Mutations in an antibody Fv against a ribosomal subunit interface protein

The target was the ribosomal subunit interface protein of Candidatus Woesearchaeota.

Target sequence: MMIHMEQIKIIGIKELDDKEVETVNRLAKEYYGKIQRAIKNLTSVVMHIKSYEKTGNRKKYSVSLKVVAPTRTFDSKAAEWELAKALHMAFNKVERMIEHRFHD

Starting Fv, numbered sequentially along each chain: VH: EVQLVQSGAEVKKPGASVKVSCKASGYTFTTYSMHWVRQAPGQGLEWIGYIDLDNGKTTYRRKFQGRVTMTADTSTSTVYMELSSLRSEDTAVYYCARDYYVVENNWALAYWGQGTLVTVSS VL: DVQVTQSPSSLSASVGDRVTITCRSSQSFVDSNGDDLLSWYLHKPGKAPQLLIYEASSRKSGVPDRFSGSGSGTDFTLTISSLQPEDFATYYCQQSDKNSVTFGQGTKVEIK

Folding the sequences together gives this model.
């Protein structure tokens, strides 16, 4: 593929710092590859990332995913105090849904 | 911390080739593409092309097609740009640069090497 | 072939002045969010270029608030609301398309 992952849209990435952007880039690329291999004719992946400051200036992250195929949509959400963990959890939920839908 | 460290200055004669290296650190090397950009004396920035470090695919600006080759060594996290059949107008500072995002051909070049001066003279 | 033209080619200004640089691309490119694939860079002699603005109006982390980008489609503007001594530099806009990157010719900002 001569271009990057053009079927993934990441909303909220502009609100993240450089280190957080690095984490999102790495994990999104890794998981997008897995999802693309698992779903023939993948239409799109949409990720929403939100962060919330809590008491003590600690941030909590919310990651929402929507994976669209021609006949089906898979959705997940995860919220965690670590961005990487929220990303892993959201993607792993979608991967399990995909496995159940197509494995059988 | 993302760092891109380039090889030292080169002096070449017309018709020769030059190979500039760019060693990356501070991030997962294969996540991103690496771009090469040059600036000749008194001129603006000129994009040469990129290599996708996940799959090794290359894209070169048309004027460099046939003269430029970009390669990578993932074991050393190093990208190379080789420019052949050098001419005096190839005298320039050559930069490697890494993209900021990995999605949708969004080539915002967020991290840059220090530059490598290549001088082509008779 | 995408052509990217900046205006002016150079300008002189005093510290504290508002500076405006324009960029016109021969073609429009947007991502799936509708964001324009247009970036702005600062370049000082002897240093590597520095990304200031991406997607037309988004400031990269650590870039001062006095830098702002605006515009859409084929017409874009970089504004420095109050020029500082460290802003003396050459500025480039850069358009992405699906297979290439095109820089404008640059705008040299000189402090009077």
């Amino acid at each position: 593929m001569m271009i990057h992952m053009e079927q993934i849209k990441i909303i909220g990435i502009k609100e993240l710092d450089d280190k957080e952007v690095e984490t999102v880039n790495r994990l999104a690329k890794e998981y997008y590859g897995k999802i693309q291999r698992a779903i023939k004719n993948l239409t799109s992946v949409v990720m929403h990332i939100k962060s919330y400051e809590k008491t003590g200036n600690r941030k909590k992250y919310s990651v929402s995913l929507k994976v669209v195929a021609p006949t089906r949509t898979f959705d997940s959400k995860a919220a965690e105090w670590e961005l990487a963990k929220a990303l892993h959890m959201a993607f792993n939920k979608v991967e399990r849904m995909i496995e159940h839908r197509f494995h059988d | 911390e993302v760092q891109l460290v380039q090889s030292g200055a080169e002096v070449k004669k017309p018709g020769a080739s030059v190979k500039v290296s760019c060693k990356a650190s501070g991030y997962t090397f294969t996540t991103y593409s690496m771009h090469w950009v040059r600036q000749a004396p008194g001129q603006g920035l000129e994009w040469i092309g990129y290599i996708d470090l996940d799959n090794g695919k290359t894209t070169y600006r048309r004027k460099f097609q046939g003269r430029v080759t970009m390669t990578a060594d993932t074991s050393t996290s190093t990208v190379y740009m080789e420019l052949s059949s050098l001419r005096s107008e190839d005298t320039a500072v050559y930069y490697c640069a890494r993209d900021y995002y990995v999605v949708e051909n969004n080539w915002a070049l967020a991290y840059w090497g220090q530059g490598t001066l290549v001088t082509v003279s008779s | 072939d995408v052509q990217v033209t900046q205006s002016p080619s150079s300008l002189s200004a005093s510290v504290g002045d508002r500076v405006t640089i324009t960029c016109r691309s021969s073609q429009s490119f947007v991502d799936s969010n509708g964001d324009d694939l247009l970036s702005w860079y600062l370049h000082k002699p002897g240093k590597a270029p520095q990304l200031l603005i991406y997607e037309a109006s988004s400031r990269k982390s650590g870039v001062p608030d006095r830098f702002s980008g605006s515009g859409s489609g084929t017409d874009f503007t970089l504004t420095i609301s109050s020029l500082q001594p460290e802003d003396f530099a050459t500025y480039y806009c850069q358009q992405s398309d699906k297979n290439s990157v095109t820089f404008g010719q640059g705008t040299k900002v000189e402090i009077k």

All structures and outcomes described here were computed, and none was measured experimentally.

The first variant combined heavy-chain Y to F at position 101 with light-chain D to N at position 31. Predicted binding was stronger, and it became the reference. The tyrosine had rested against target I13 and V21, the phenylalanine kept I13, and light-chain position 31 made no lasting contact either way. Shedding a hydroxyl may have suited this nonpolar patch, though neither mutation was tested alone.

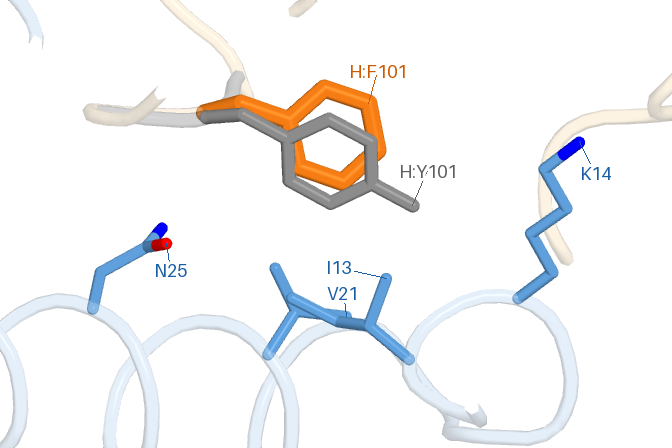
Heavy-chain Y to F at position 101, old side chain gray and new orange, with target I13, K14, V21 and N25 in blue. Here and below, any dashes link polar atoms that lie close in one sampled model; the text goes by what most predictions agree on, which may be fewer bonds.

Heavy-chain T to D at position 31 and Y to M at position 50 were together predicted to diminish binding. The aspartate kept the backbone hydrogen bond to target K29 but traded packing on N25 for K29, while position 50 stayed out of contact. Heavy-chain Y32 and D54 lost their packing on target E22 and K29, respectively, suggesting a wider disturbance.

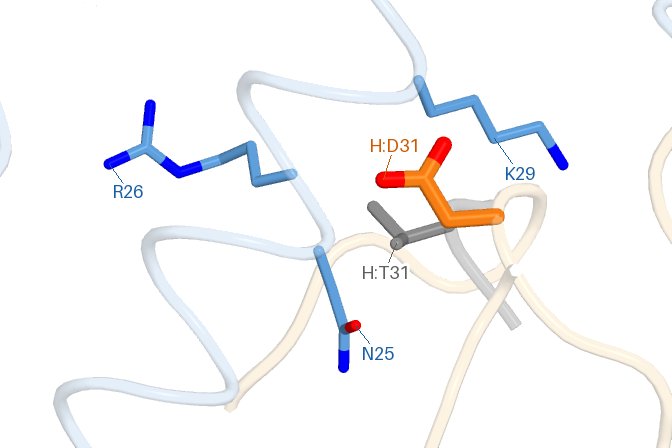
Heavy-chain T to D at position 31, with target N25, R26 and K29.

Pairing heavy-chain N to S at position 106 with light-chain K to R at position 60 was predicted to boost binding, and both were carried forward. Arginine preserved the salt bridge to target D18, and position 106 remained off the interface. The benefit may have been indirect: heavy-chain Y50 and W107 now met target M2, and heavy-chain D54 formed a salt bridge with target K29.

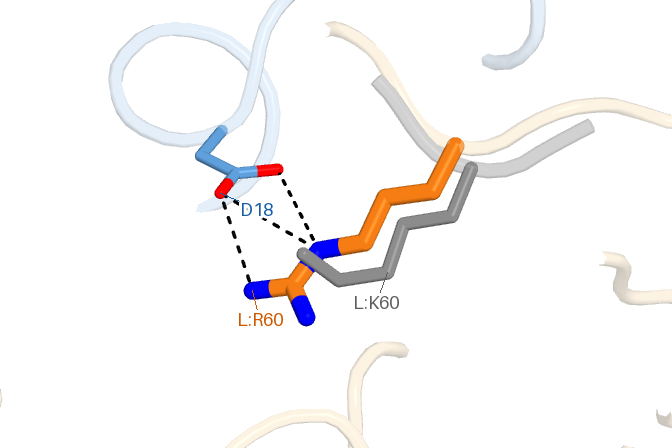
Light-chain K to R at position 60, with target D18.

Heavy-chain T to S at position 31 with light-chain S to T at position 100 left predicted binding about level, so the reference stood. Heavy-chain S31 lay against target K29 without the former backbone hydrogen bond, and the light-chain site made no steady contact. The Fv shifted, and gains elsewhere may have offset losses.

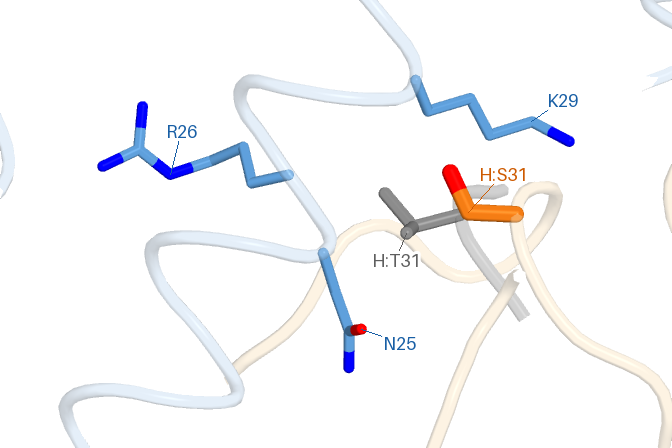
Heavy-chain T to S at position 31, with target N25, R26 and K29.

With heavy-chain V to Y at position 102 and light-chain E to K at position 55, predicted binding was weaker. In a shifted pose, the tyrosine kept the valine's contact with target N25 and also reached Q7, A28 and K29. The lysine, however, gave up the salt bridge to target K14, a charge reversal that may have outweighed those additions.

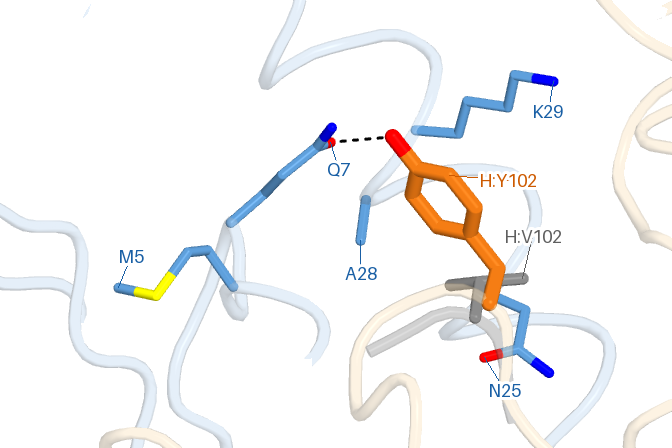
Heavy-chain V to Y at position 102, with target Q7, N25, A28 and K29.

Heavy-chain F to Y at position 101 and V to I at position 102 made predicted binding far weaker. Both rings lay against target I13 and V21, and isoleucine extended beyond target N25 to M5 and K29. Heavy-chain W107 left target M2, but the contacts did not readily explain so large a decline.

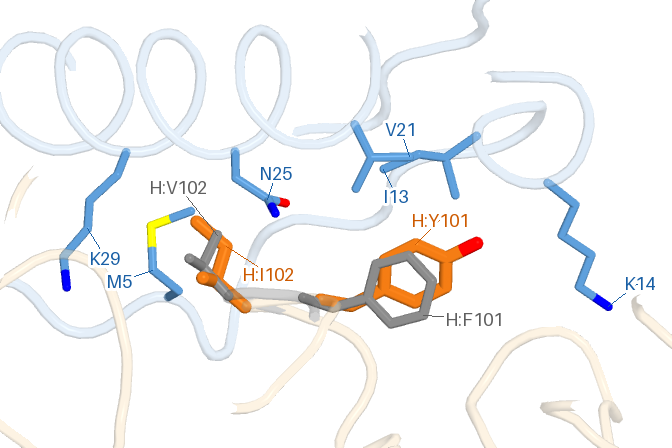
Heavy-chain F to Y at position 101 and V to I at position 102, with target M5, I13, V21, N25 and K29.

Another variant joined heavy-chain Y to L at position 50 to heavy-chain F to Y at position 101. It was predicted to diminish binding. Leucine lost the contact with target M2, while position 101 kept its partners. Either the lost packing or the restored hydroxyl could have been responsible.

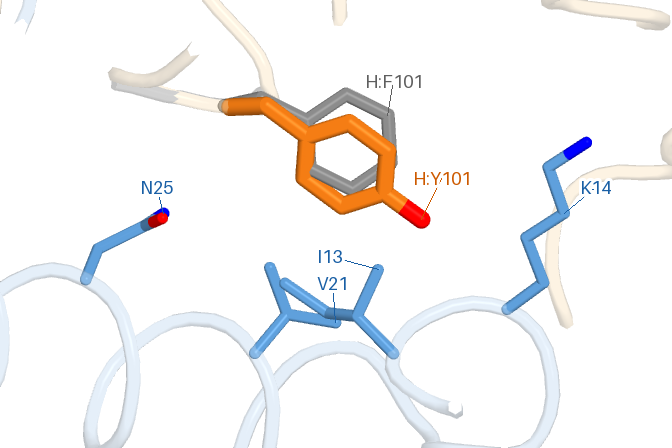
Heavy-chain F to Y at position 101, with target I13 and V21.

For heavy-chain T to D at position 31 with V to H at position 102, predicted binding was much weaker. The old residues had supplied a backbone hydrogen bond to target K29 and packing on N25. The variant could not be placed reliably on the target, so its contacts were unknown.

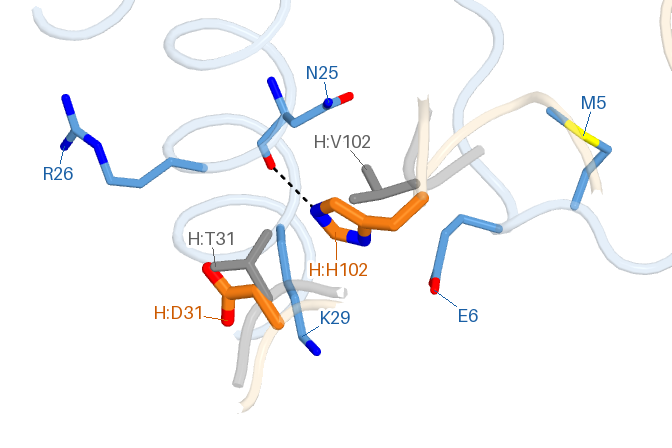
Heavy-chain T to D at position 31 and V to H at position 102, with target M5, N25 and K29.

Heavy-chain D to N at position 52 and light-chain N to G at position 99 scarcely altered predicted binding and were not kept. In the reference these residues only grazed target I3 and M1, so there was probably little to lose. Those contacts disappeared, as did packing of heavy-chain Y50 and W107 on target M2.

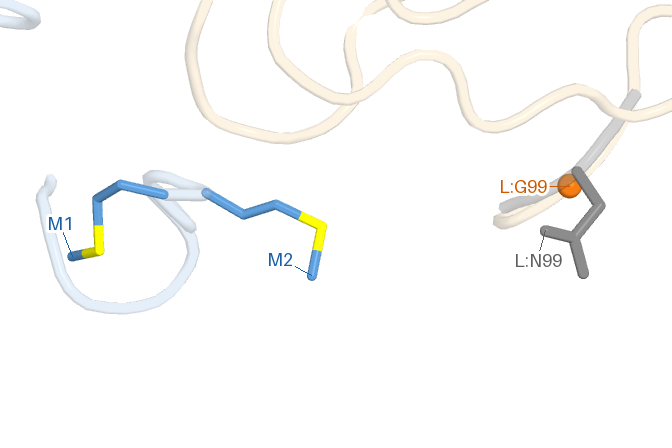
Light-chain N to G at position 99, with target M1 and M2.

Heavy-chain K to Y at position 57 with light-chain S to R at position 61 was predicted to diminish binding sharply. Position 57 still only brushed target M1, while arginine stayed against target D17 and added a hydrogen bond to the E15 backbone. Heavy-chain Y50 and W107 left target M2, but the preceding variant had tolerated that, leaving the decline unexplained.

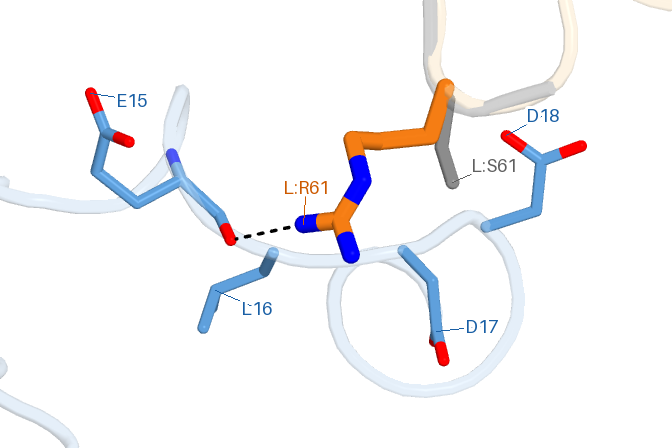
Light-chain S to R at position 61, with target E15 and D17.

When heavy-chain Y to L at position 100 accompanied N to D at position 105, predicted binding was far weaker. The tyrosine had hydrogen-bonded to target D18 and covered D18 and V21, and the asparagine had touched target M2. Leucine's side chain cannot form that hydrogen bond, but without a dependable model of the complex the cause stayed uncertain.

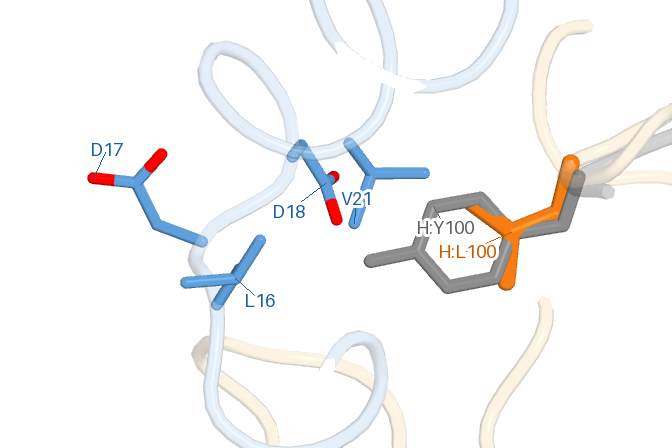
Heavy-chain Y to L at position 100, with target D18 and V21.

Heavy-chain Y to K at position 32 and N to Y at position 105 were predicted to diminish binding greatly. Heavy-chain Y32 had hydrogen-bonded to target E22 and N25, whereas lysine hardly reached N25. Position 105 exchanged target M2 for glancing contact with I3 and H4. The Fv moved and lost backbone hydrogen bonds to target K29, suggesting that a polar network had come apart.

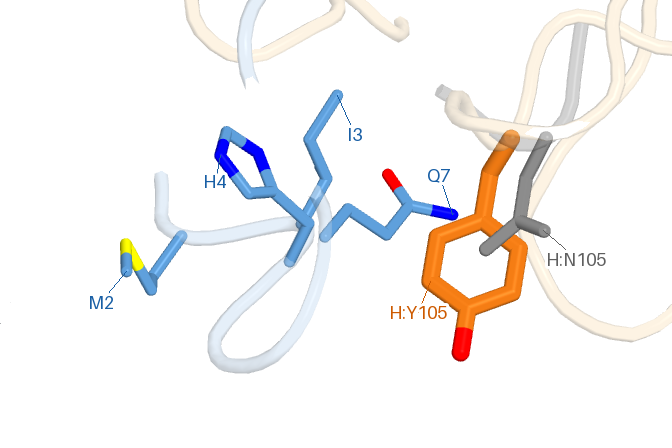
Heavy-chain N to Y at position 105, with target M2, I3 and H4.

With heavy-chain Y to R at position 100 and N to S at position 105, predicted binding was weaker. Arginine retained target V21, formed a salt bridge with D18 and hydrogen-bonded to the L16 backbone. Yet serine lost target M2, and light-chain E55 lost its salt bridge to target K14. The new ion pair apparently did not repay those costs.

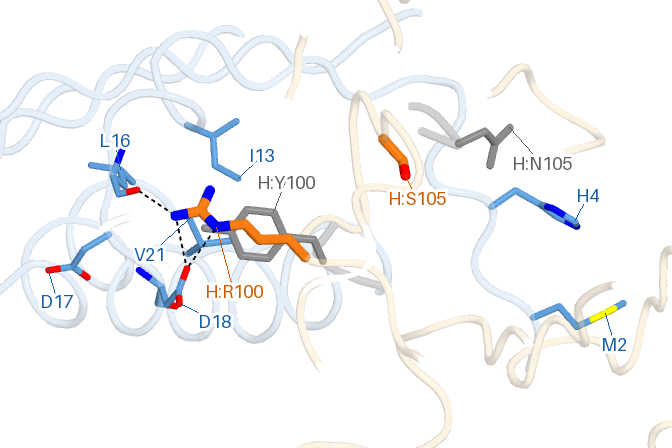
Heavy-chain Y to R at position 100 and N to S at position 105, with target M2, L16, D18 and V21.

Heavy-chain A to P at position 108 with light-chain E to D at position 55 was predicted to boost binding, and this variant became the reference. Aspartate kept both the packing and the salt bridge with target K14, and position 108 had no lasting contact before or after. Proline may have stiffened the loop, or the shorter acid may have fitted better, but the contacts did not settle this.

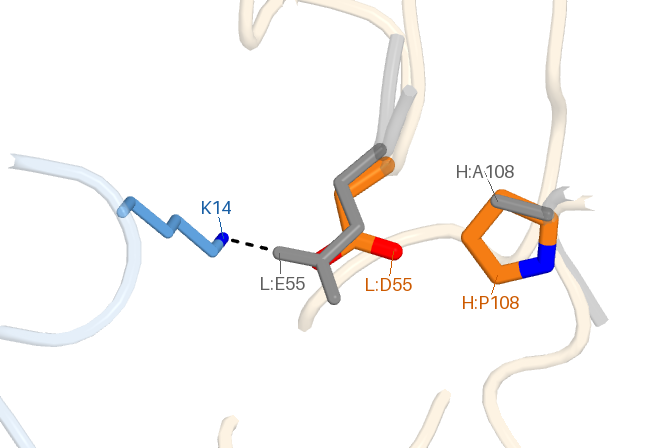
Light-chain E to D at position 55 and heavy-chain A to P at position 108, with target K14.

Combining heavy-chain Y to L at position 100 with light-chain D to E at position 35 gave weaker predicted binding. Glutamate maintained the salt bridge to target K14. Leucine kept the backbone hydrogen bond to target N25 but lost D18 and V21. That was the likelier cost, even though heavy-chain Y111 gained a hydrogen bond to target D18.

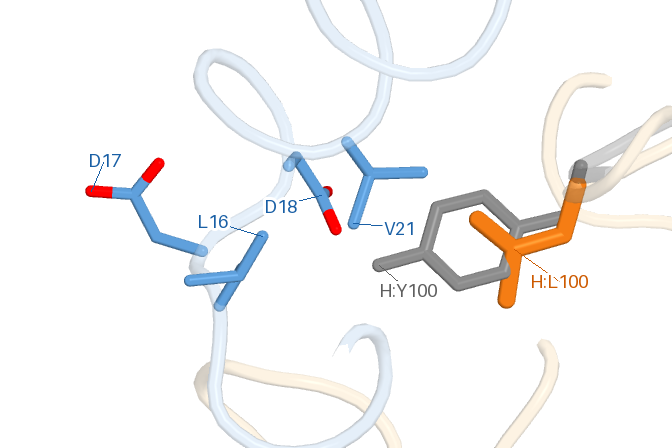
Heavy-chain Y to L at position 100, with target L16, D17, D18 and V21.

After heavy-chain D to N at position 52 and light-chain S to T at position 100, predicted binding was essentially unchanged, and the reference was retained. Neither position engaged the target steadily in either form, which probably explained the tolerance.

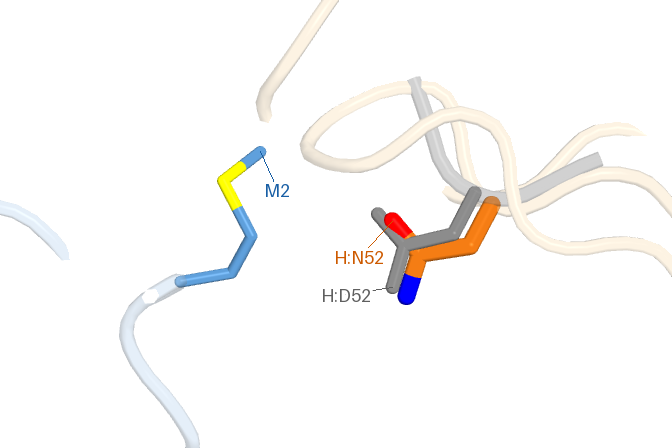
Heavy-chain D to N at position 52, with target M2.

Heavy-chain T to V at position 28 and V to A at position 102 were predicted to diminish binding. Position 28 settled against target R26, which it had only skimmed. Alanine stayed on target N25 and gained a backbone hydrogen bond there, but no longer reached M5. The smaller side chain may have sacrificed useful nonpolar packing.

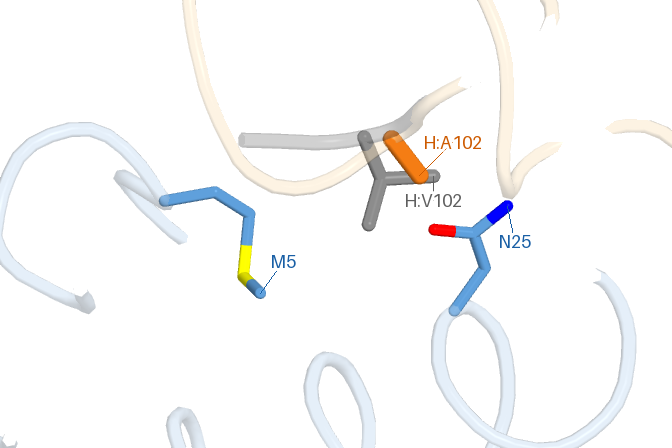
Heavy-chain V to A at position 102, with target M5 and N25.

Heavy-chain T to D at position 31 with Y to R at position 100 led to weaker predicted binding. Arginine again paired with target D18, but aspartate lost the threonine's packing on target N25 and backbone hydrogen bond to K29. Heavy-chain Y32 also lost its hydrogen bond to target E22. Complementary charges seemed a poor substitute for the existing fit.

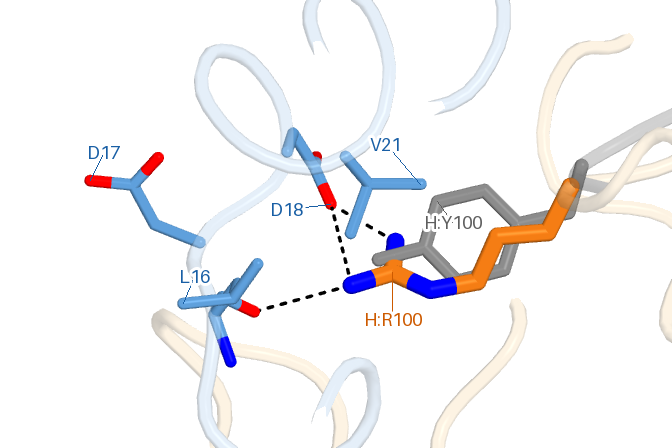
Heavy-chain Y to R at position 100, with target L16, D18 and V21.

The best design overall carried heavy-chain F101, S106 and P108 and light-chain N31, D55 and R60. Its predicted binding was far stronger than that of the starting Fv, and its interface was modelled with confidence.

Final sequence: VH: EVQLVQSGAEVKKPGASVKVSCKASGYTFTTYSMHWVRQAPGQGLEWIGYIDLDNGKTTYRRKFQGRVTMTADTSTSTVYMELSSLRSEDTAVYYCARDYFVVENSWPLAYWGQGTLVTVSS VL: DVQVTQSPSSLSASVGDRVTITCRSSQSFVNSNGDDLLSWYLHKPGKAPQLLIYDASSRRSGVPDRFSGSGSGTDFTLTISSLQPEDFATYYCQQSDKNSVTFGQGTKVEIK

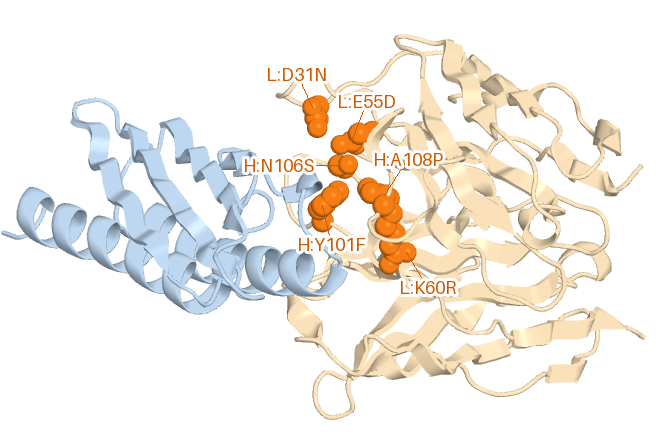
The final complex, with the target pale blue, the Fv pale orange and side chains that differ from the start as orange spheres.

Against this target, the predictions favored a nonpolar center bordered by polar partners. In the center, heavy-chain Y100 offered a ring to target V21 and a hydrogen bond to D18, heavy-chain F101 covered target I13 and V21, and compact heavy-chain V102 and V103 together met target M5, I10 and N25. Alongside, heavy-chain T31 and Y32 supplied hydrogen bonds to target K29, E22 and N25. The favored charges were acids at light-chain 35 and 55 for target K14, an acid at heavy-chain 54 for target K29, and arginines at light-chain 60 and heavy-chain 98 for target D18 and E22, respectively.

The predictions disfavored variants that replaced heavy-chain Y32 or Y100, enlarged or shrank heavy-chain V102, restored tyrosine at heavy-chain 101, put aspartate at heavy-chain 31, or placed a positive charge at light-chain 55 or 61. Because mutations came in pairs, each preference remained an inference. On the whole, predicted binding gained from modest mutations that preserved the existing hydrogen bonds and salt bridges, and added contacts alone were a poor guide.